# Designing a nanobody against Paracoccus YjbR

The target was the YjbR protein of Paracoccus, possibly a single domain of it.

Target sequence: MSDVSPAAGALDGARAAWDCLQSVALPAGWRRDLTENGFIQHDLRFYHGDDWMFSAVMNQGWVLWYSRRPAIRAGLVDPAAMLDAFPDARWKDKGEVKLRLSDESQAQAVWDWTMGR

The site lay across beta strands and adjoining loops. It combined hydrophobic residues, including Phe39, Ile40, Val57 and Leu64, with the basic Arg90, Lys92, Lys98 and Arg100 and the acidic Asp43, Asp93 and Glu96.

The binder was a 119-residue nanobody (VHH), numbered sequentially rather than by an antibody scheme.

Starting sequence: QVQLVESGGGLVQPGGSLRLSCAASGRTSDDDITNWVRQPPGKGLEWVSGIMYDGDLKTYADSVEGRFTIIRDNDKKMVYLQMTSLKTEDTAVYYCARTDFDTGVLEYEGQGTQVTVSS

The two are predicted to dock like this:
């Protein structure tokens, strides 16, 4: 599908997903920063204490939601359960999980699934 | 070990175009991120663009978005930076680099390639 370009709505959807993740309420002890000590400009990072738990990286037409090892070790993300709940989620070779988010609903869903218990 | 070597720099006028090349050798995984970073005269490193081997990440700094395009050719183990509408503030030594995503530390071994944009 190399000839397929994202529709204009896909760009709006990705922006809405990113804006959603910028605005979600954080539990005590959590912080959200647009890149901390890194170079990638559009990387919204979620920390619990010193642990870098998630990244949301803005692309053209999707947000890459990246669940990192600390989130898995803390039990916030069971990778097998995430792959079952979000069939488009994929394993990374460091044991991390990534998921493309294409709209606000998907962003809210992965946040609620991850943080809402 | 992966090794990254840059080429394609030069002297261009404002409004001009240039394509930088990054030749990768060694082991590559699907989640490797190859970046272009630059060092303007007398300044620190500035991230420009990044692309993941499998295409799940392709991003640009605000200062270059719409003017620069990062391109991967996995079969040839190449990453390119197509630069258009060049400005004098794009003058810098450009490096291609692998990111350790956990720390944000850039790993580069090349000498970089000089891009000079001047009248």
């Amino acid at each position: 599908m190399s000839d397929v370009s994202p529709a204009a709505g896909a760009l709006d959807g990705a922006r809405a997903a990113w804006d959603c993740l910028q605005s979600v309420a954080l539990p005590a002890g959590w912080r959200r920063d647009l890149t901390e000590n890194g170079f990638i400009q559009h990387d919204l990072r979620f920390y619990h204490g010193d642990d870098w738990m998630f990244s949301a990286v803005m692309n053209q037409g999707w947000v890459l939601w990246y669940s990192r090892r600390p989130a898995i070790r803390a039990g916030l993300v069971d990778p097998a359960a995430m792959l079952d709940a979000f069939p488009d989620a994929r394993w990374k070779d460091k044991g991390e999980v990534k998921l493309r988010l294409s709209d606000e609903s998907q962003a809210q869903a992965v946040w609620d699934w991850t943080m809402g218990r | 070990q992966v090794q990254l070597v840059e080429s394609g720099g030069g002297l261009v006028q404002p409004g001009g175009s240039l394509r930088l090349s990054c030749a990768a050798s060694g082991r590559t995984s699907d989640d490797d991120i190859t970046n272009w970073v630059r060092q303007p005269p007398g300044k620190g490193l500035e991230w420009v663009s990044g692309i993941m081997y499998d295409g799940d990440l392709k991003t640009y700094a605000d200062s270059v978005e719409g003017r620069f395009t990062i391109i991967r050719d996995n079969d040839k183990k190449m990453v390119y930076l197509q630069m258009t509408s060049l400005k004098t503030e794009d003058t810098a030594v450009y490096y291609c680099a692998r990111t350790d995503f956990d720390t944000g530390v850039l790993e580069y071994e090349g000498q970089g390639t000089q891009v000079t944009v001047s009248s």

Every structure and binding outcome here came from computation, not experiment. Each variant was built on the best design so far, the incumbent, and compared with it.

## Leu57Asn

Leu57Asn was predicted to diminish binding sharply. The binder's leucine had rested against target Val57 and Leu64, whereas the variant could not be placed reliably. A polar amide probably suited these hydrophobic neighbors poorly.

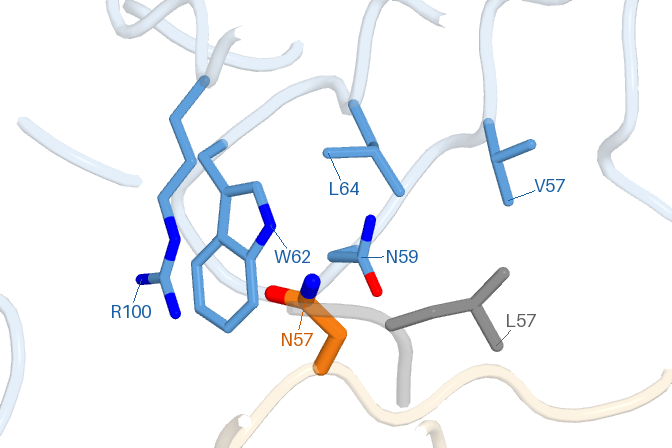
Leu57Asn overlaid on the incumbent's pose, with the old side chain gray, the new one orange, and target Val57, Asn59, Trp62, Leu64 and Arg100 blue. Each close-up shows one of several predicted models, with close polar atoms joined by dashes; the description keeps to bonds found in a majority of the models.

## Asp54Tyr

Computed binding went down steeply with Asp54Tyr. The aspartate had formed salt bridges with target Lys92 and Lys98, and no dependable pose emerged with tyrosine. Lost charge, added bulk or both may have been responsible.

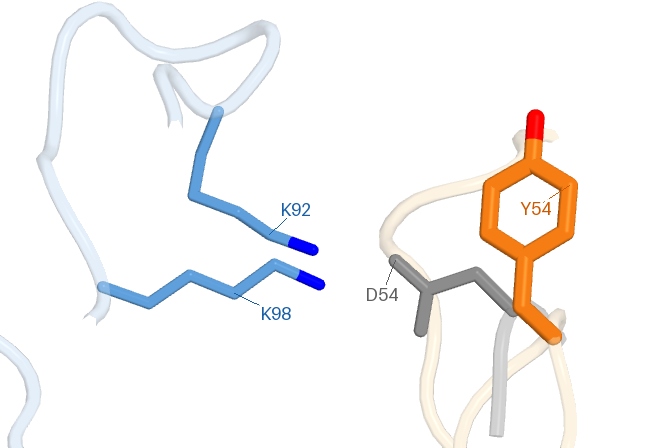
Asp54Tyr overlaid on the incumbent's pose, beside target Lys92 and Lys98.

## Asp54Glu

Asp54Glu was predicted to be severely damaging, and the binding geometry was again uncertain. Glutamate kept the charge but added a methylene group, suggesting that pairing with the target's lysines also depended on side-chain length.

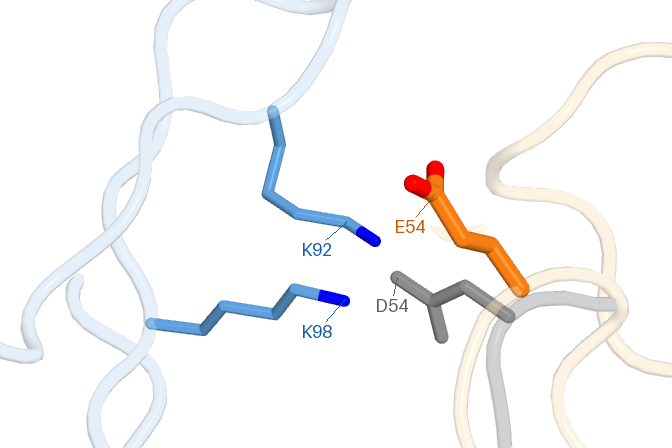
Asp54Glu overlaid on the incumbent's pose, near target Lys92 and Lys98.

## Asp54Thr

Asp54Thr was computed to be unfavorable, though less so than tyrosine or glutamate. This complex also lacked a reliable arrangement. Compact threonine may have been easier to accommodate, but it had no charge for salt bridges.

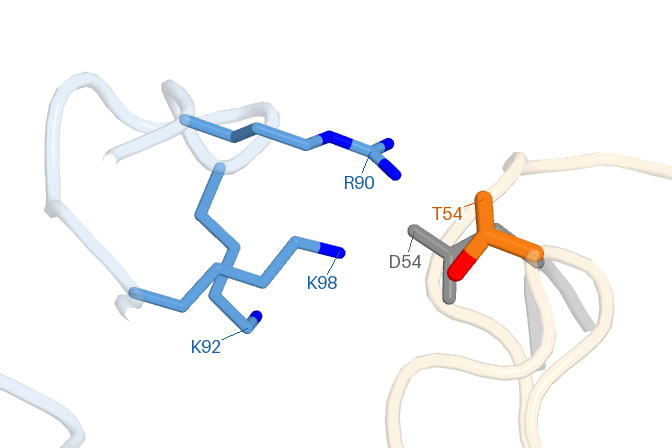
Asp54Thr with target Arg90, Lys92 and Lys98.

## Lys58Ile

Lys58Ile was predicted to boost binding, and the variant replaced the starting design as incumbent. Both residues hydrogen-bonded to target Asn59 through their backbone, while binder Phe101 lost its packing against target Ile40. These contacts did not explain the gain.

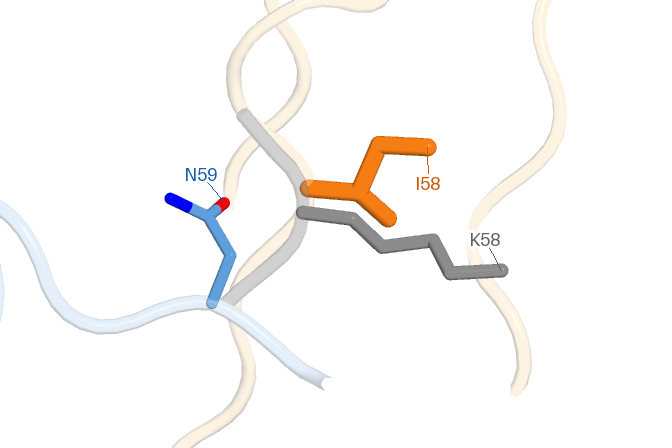
Lys58Ile beside target Asn59.

## Asp30Thr

Asp30Thr was predicted to be tolerated, with little change, and was not carried forward. The aspartate's backbone had hydrogen-bonded to target Lys92 and Asp93, while its charge lay close to that of Asp93. Threonine removed this like-charge pairing and still bonded to Asp93. However, binder Asp54 lost its salt bridge to target Lys92, so gains and losses may have cancelled.

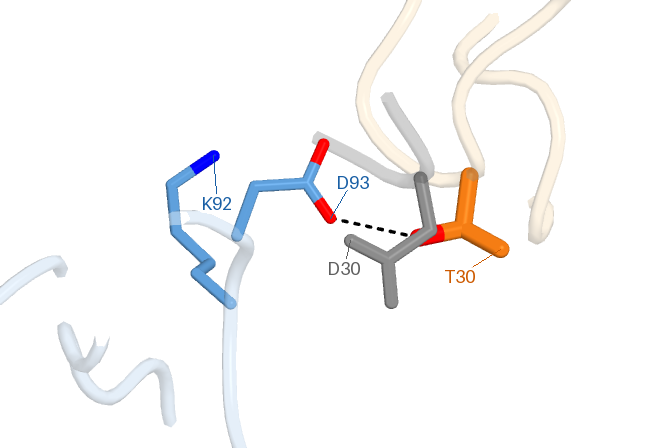
Asp30Thr with target Lys92 and Asp93.

## Asp31Met

The Asp31Met variant was inferior by the score. Aspartate had hydrogen-bonded to target Tyr66 and lain against Lys92 and Lys94, although near the acidic Asp93 and Glu96. Methionine instead packed against target Tyr66 and Lys98. Losing the hydrogen bond may have outweighed any relief from repulsion.

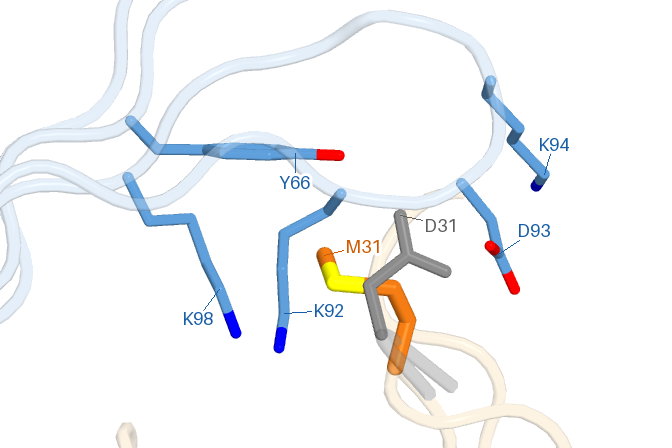
Asp31Met among target Tyr66, Lys92, Asp93, Lys94 and Lys98.

## Ile58Thr

With Ile58Thr, computed binding went down, so isoleucine stayed. The backbone hydrogen bond to target Asn59 persisted, leaving no explanation in the contacts. Isoleucine's advantage over both lysine and threonine hinted at a preference for a hydrophobic side chain.

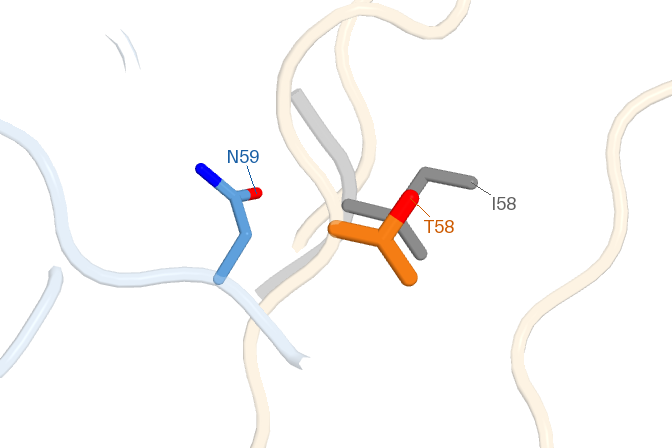
Ile58Thr beside target Asn59.

## Leu57Gly

Leu57Gly was predicted to be damaging. Leucine's packing against target Val57 and Leu64 gave way to glancing contact with Asn59 and Leu64, and the nanobody shifted. Together with the asparagine result, this suggested that binder position 57 needed hydrophobic bulk.

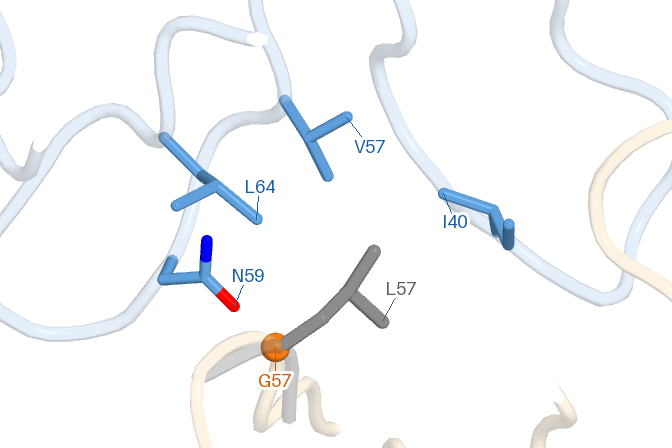
Leu57Gly with target Ile40, Val57, Asn59 and Leu64.

## Asn35Leu

Asn35Leu was predicted to be advantageous and joined Ile58 in the incumbent. Asparagine had made no consistent contact with the target, whereas leucine reached target Phe39. Binder Thr59 also gained a hydrogen bond to that residue's backbone. Covering the aromatic ring with a nonpolar side chain plausibly supplied the benefit.

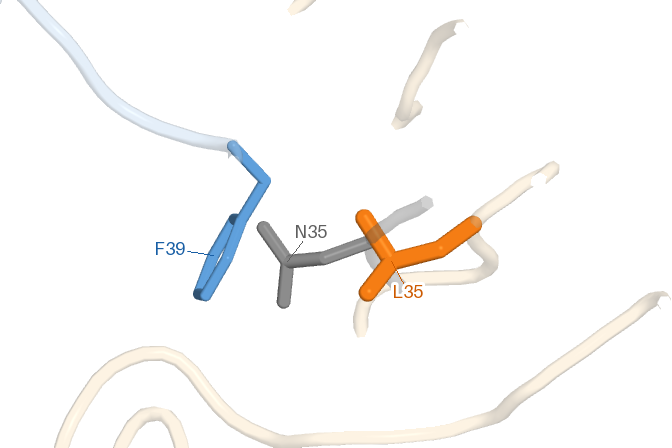
Asn35Leu beside target Phe39.

## Asp54Ser

Asp54Ser was computed to be unfavorable. Salt bridges with target Lys92 and Lys98 were replaced by a hydrogen bond to Lys98. Every replacement tried here thus fell short, consistent with a need for both negative charge and a short side chain.

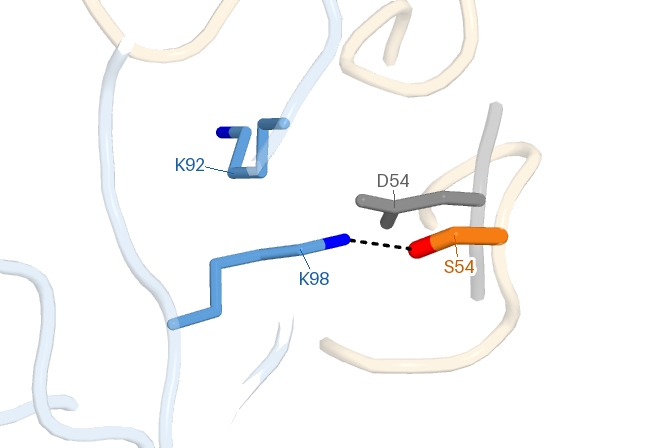
Asp54Ser with target Lys92 and Lys98.

## Asp31Asn

Computed binding went up with Asp31Asn, which was carried forward. In the preceding incumbent, aspartate had formed a salt bridge with target Lys98 but sat near the acidic Glu96. Asparagine hydrogen-bonded to Lys98 and kept both the packing and the hydrogen bond with target Tyr66. Unlike methionine, it removed the charge while preserving polar bonding, which probably explained their different outcomes.

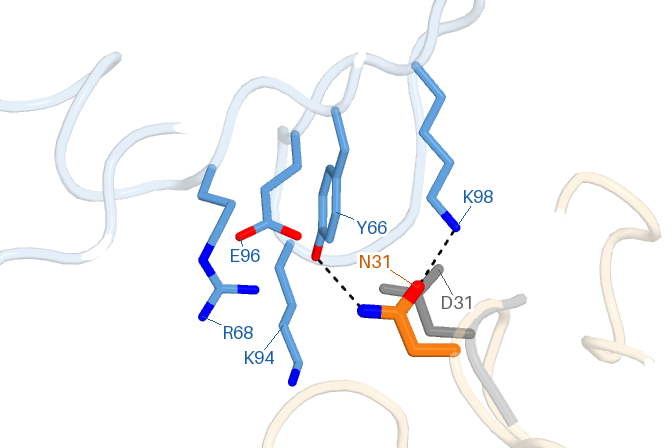
Asp31Asn among target Tyr66, Arg68, Lys94, Glu96 and Lys98.

## Thr59Trp

Thr59Trp left computed binding about level, and the incumbent was retained. Threonine's hydrogen bond to the backbone of target Phe39 was exchanged for packing against Phe39 and Ile40, while binder Leu57 lost contact with Ile40. The large ring apparently traded one set of interactions for another of similar worth.

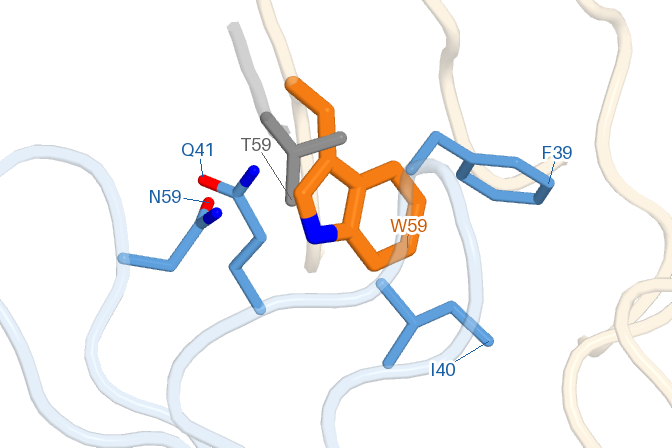
Thr59Trp with target Phe39, Ile40, Gln41 and Asn59.

## Gly55Asp

Gly55Asp was predicted to diminish binding. The backbone hydrogen bond to target Arg100 remained, and the added carboxylate formed no salt bridge. The contacts did not account for the decline, though this binder loop may have needed a conformation that glycine adopts more easily.

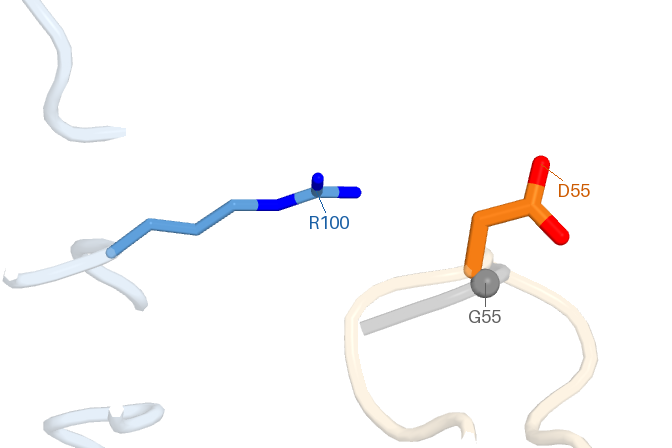
Gly55Asp beside target Arg100.

## Phe101Ile

By the score, Phe101Ile was far inferior. The phenyl ring had nestled among target Ile40, Asp43, Trp52, Ser55, Val57 and Tyr66, of which isoleucine reached only Ile40 and Tyr66. The nanobody moved, and its Asn31 lost the hydrogen bond to target Tyr66. A smaller, branched side chain seemingly could not fill the ring's place.

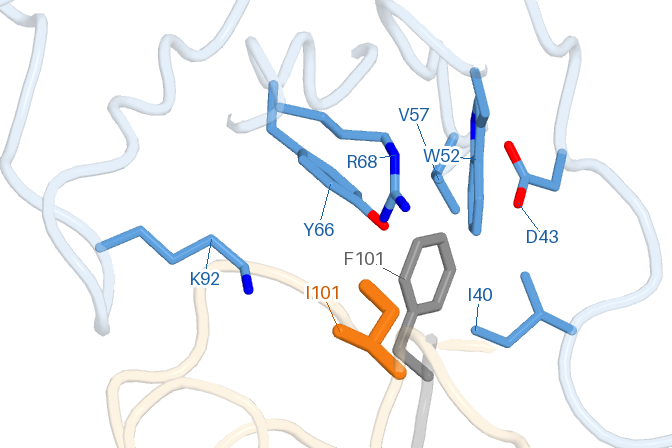
Phe101Ile with target residues including Ile40, Asp43, Trp52, Val57 and Tyr66.

## Met52Gln and Phe101Thr

Together, Met52Gln and Phe101Thr were computed to be strongly unfavorable, and no trustworthy pose was found. Binder Met52 had only grazed target Lys98, whereas Phe101 had packed extensively. Loss of the ring was therefore the likelier cause, but neither substitution was tested alone.

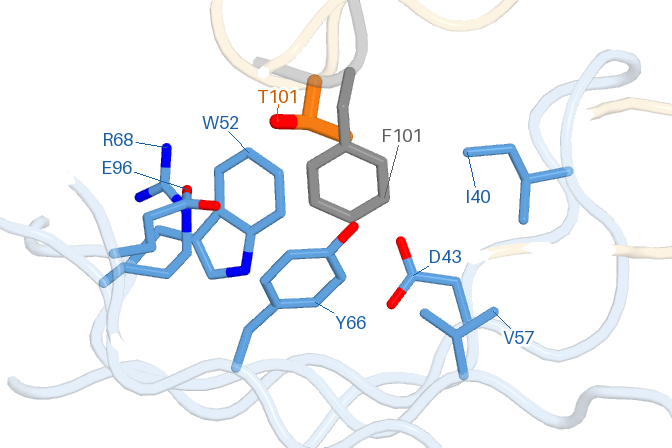
Phe101Thr with target residues including Ile40, Asp43, Trp52, Val57 and Tyr66.

## Leu57Ile and Phe101Tyr

The combination of Leu57Ile and Phe101Tyr was predicted to boost binding, and both entered the incumbent. Isoleucine kept leucine's contacts with target Ile40 and Val57 and added Leu64. Tyrosine still packed against target Ile40, Asp43, Trp52 and Tyr66, though no longer Ser55 or Val57, and it gained hydrogen bonds to Asp43 and Ser55. Either the adjusted hydrophobic fit or the new hydroxyl could have helped, and their contributions could not be separated.

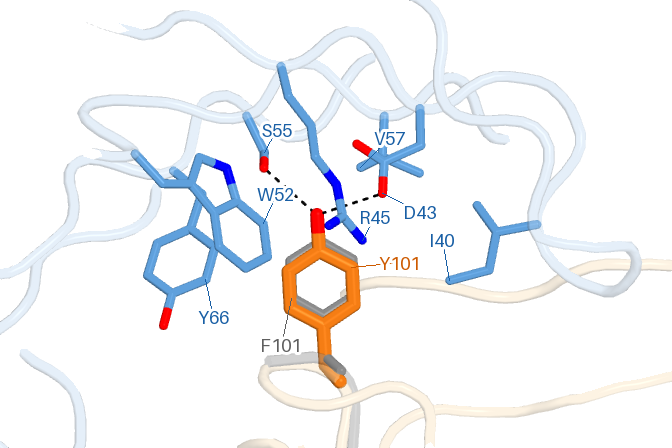
Phe101Tyr among target Ile40, Asp43, Arg45, Trp52, Ser55, Val57 and Tyr66.

## The final design

That variant was the best overall, carrying Asp31Asn, Asn35Leu, Leu57Ile, Lys58Ile and Phe101Tyr. It was far superior to the starting design by the score, and its interface was predicted with confidence.

Final sequence: QVQLVESGGGLVQPGGSLRLSCAASGRTSDNDITLWVRQPPGKGLEWVSGIMYDGDIITYADSVEGRFTIIRDNDKKMVYLQMTSLKTEDTAVYYCARTDYDTGVLEYEGQGTQVTVSS

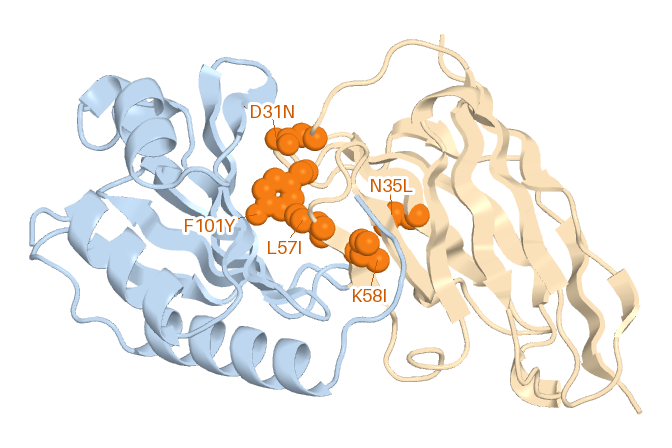
The final complex, with the target pale blue, the binder pale orange and side chains that differ from the start as orange spheres.

## What the predictions favored

On the target's hydrophobic surface, the predictions favored an aromatic ring at binder position 101, with tyrosine able to reach target Asp43 and Ser55 through hydrogen bonds. They also favored leucine or isoleucine at binder position 57, against target Ile40, Val57 and Leu64, and leucine at position 35, against target Phe39. Isoleucine was the preferred residue tried at position 58, for reasons the contacts left unclear.

In the charged region, the preferred chemistry depended on the immediate neighbors. Binder position 54 called for aspartate's short acidic side chain, paired with target Lys92 and Lys98. Position 31, near target acids, did best with neutral asparagine bonding to target Tyr66 and Lys98. Binder Asp56 and Asp102 formed further salt bridges in the model, but were never varied.

The changes to avoid, by these predictions, were removing the ring at binder position 101, placing a polar residue or glycine at 57, lengthening or neutralizing Asp54, giving up hydrogen bonding at 31, and replacing Gly55 with aspartate. Threonine at 30 and tryptophan at 59 were tolerated but brought no computed gain.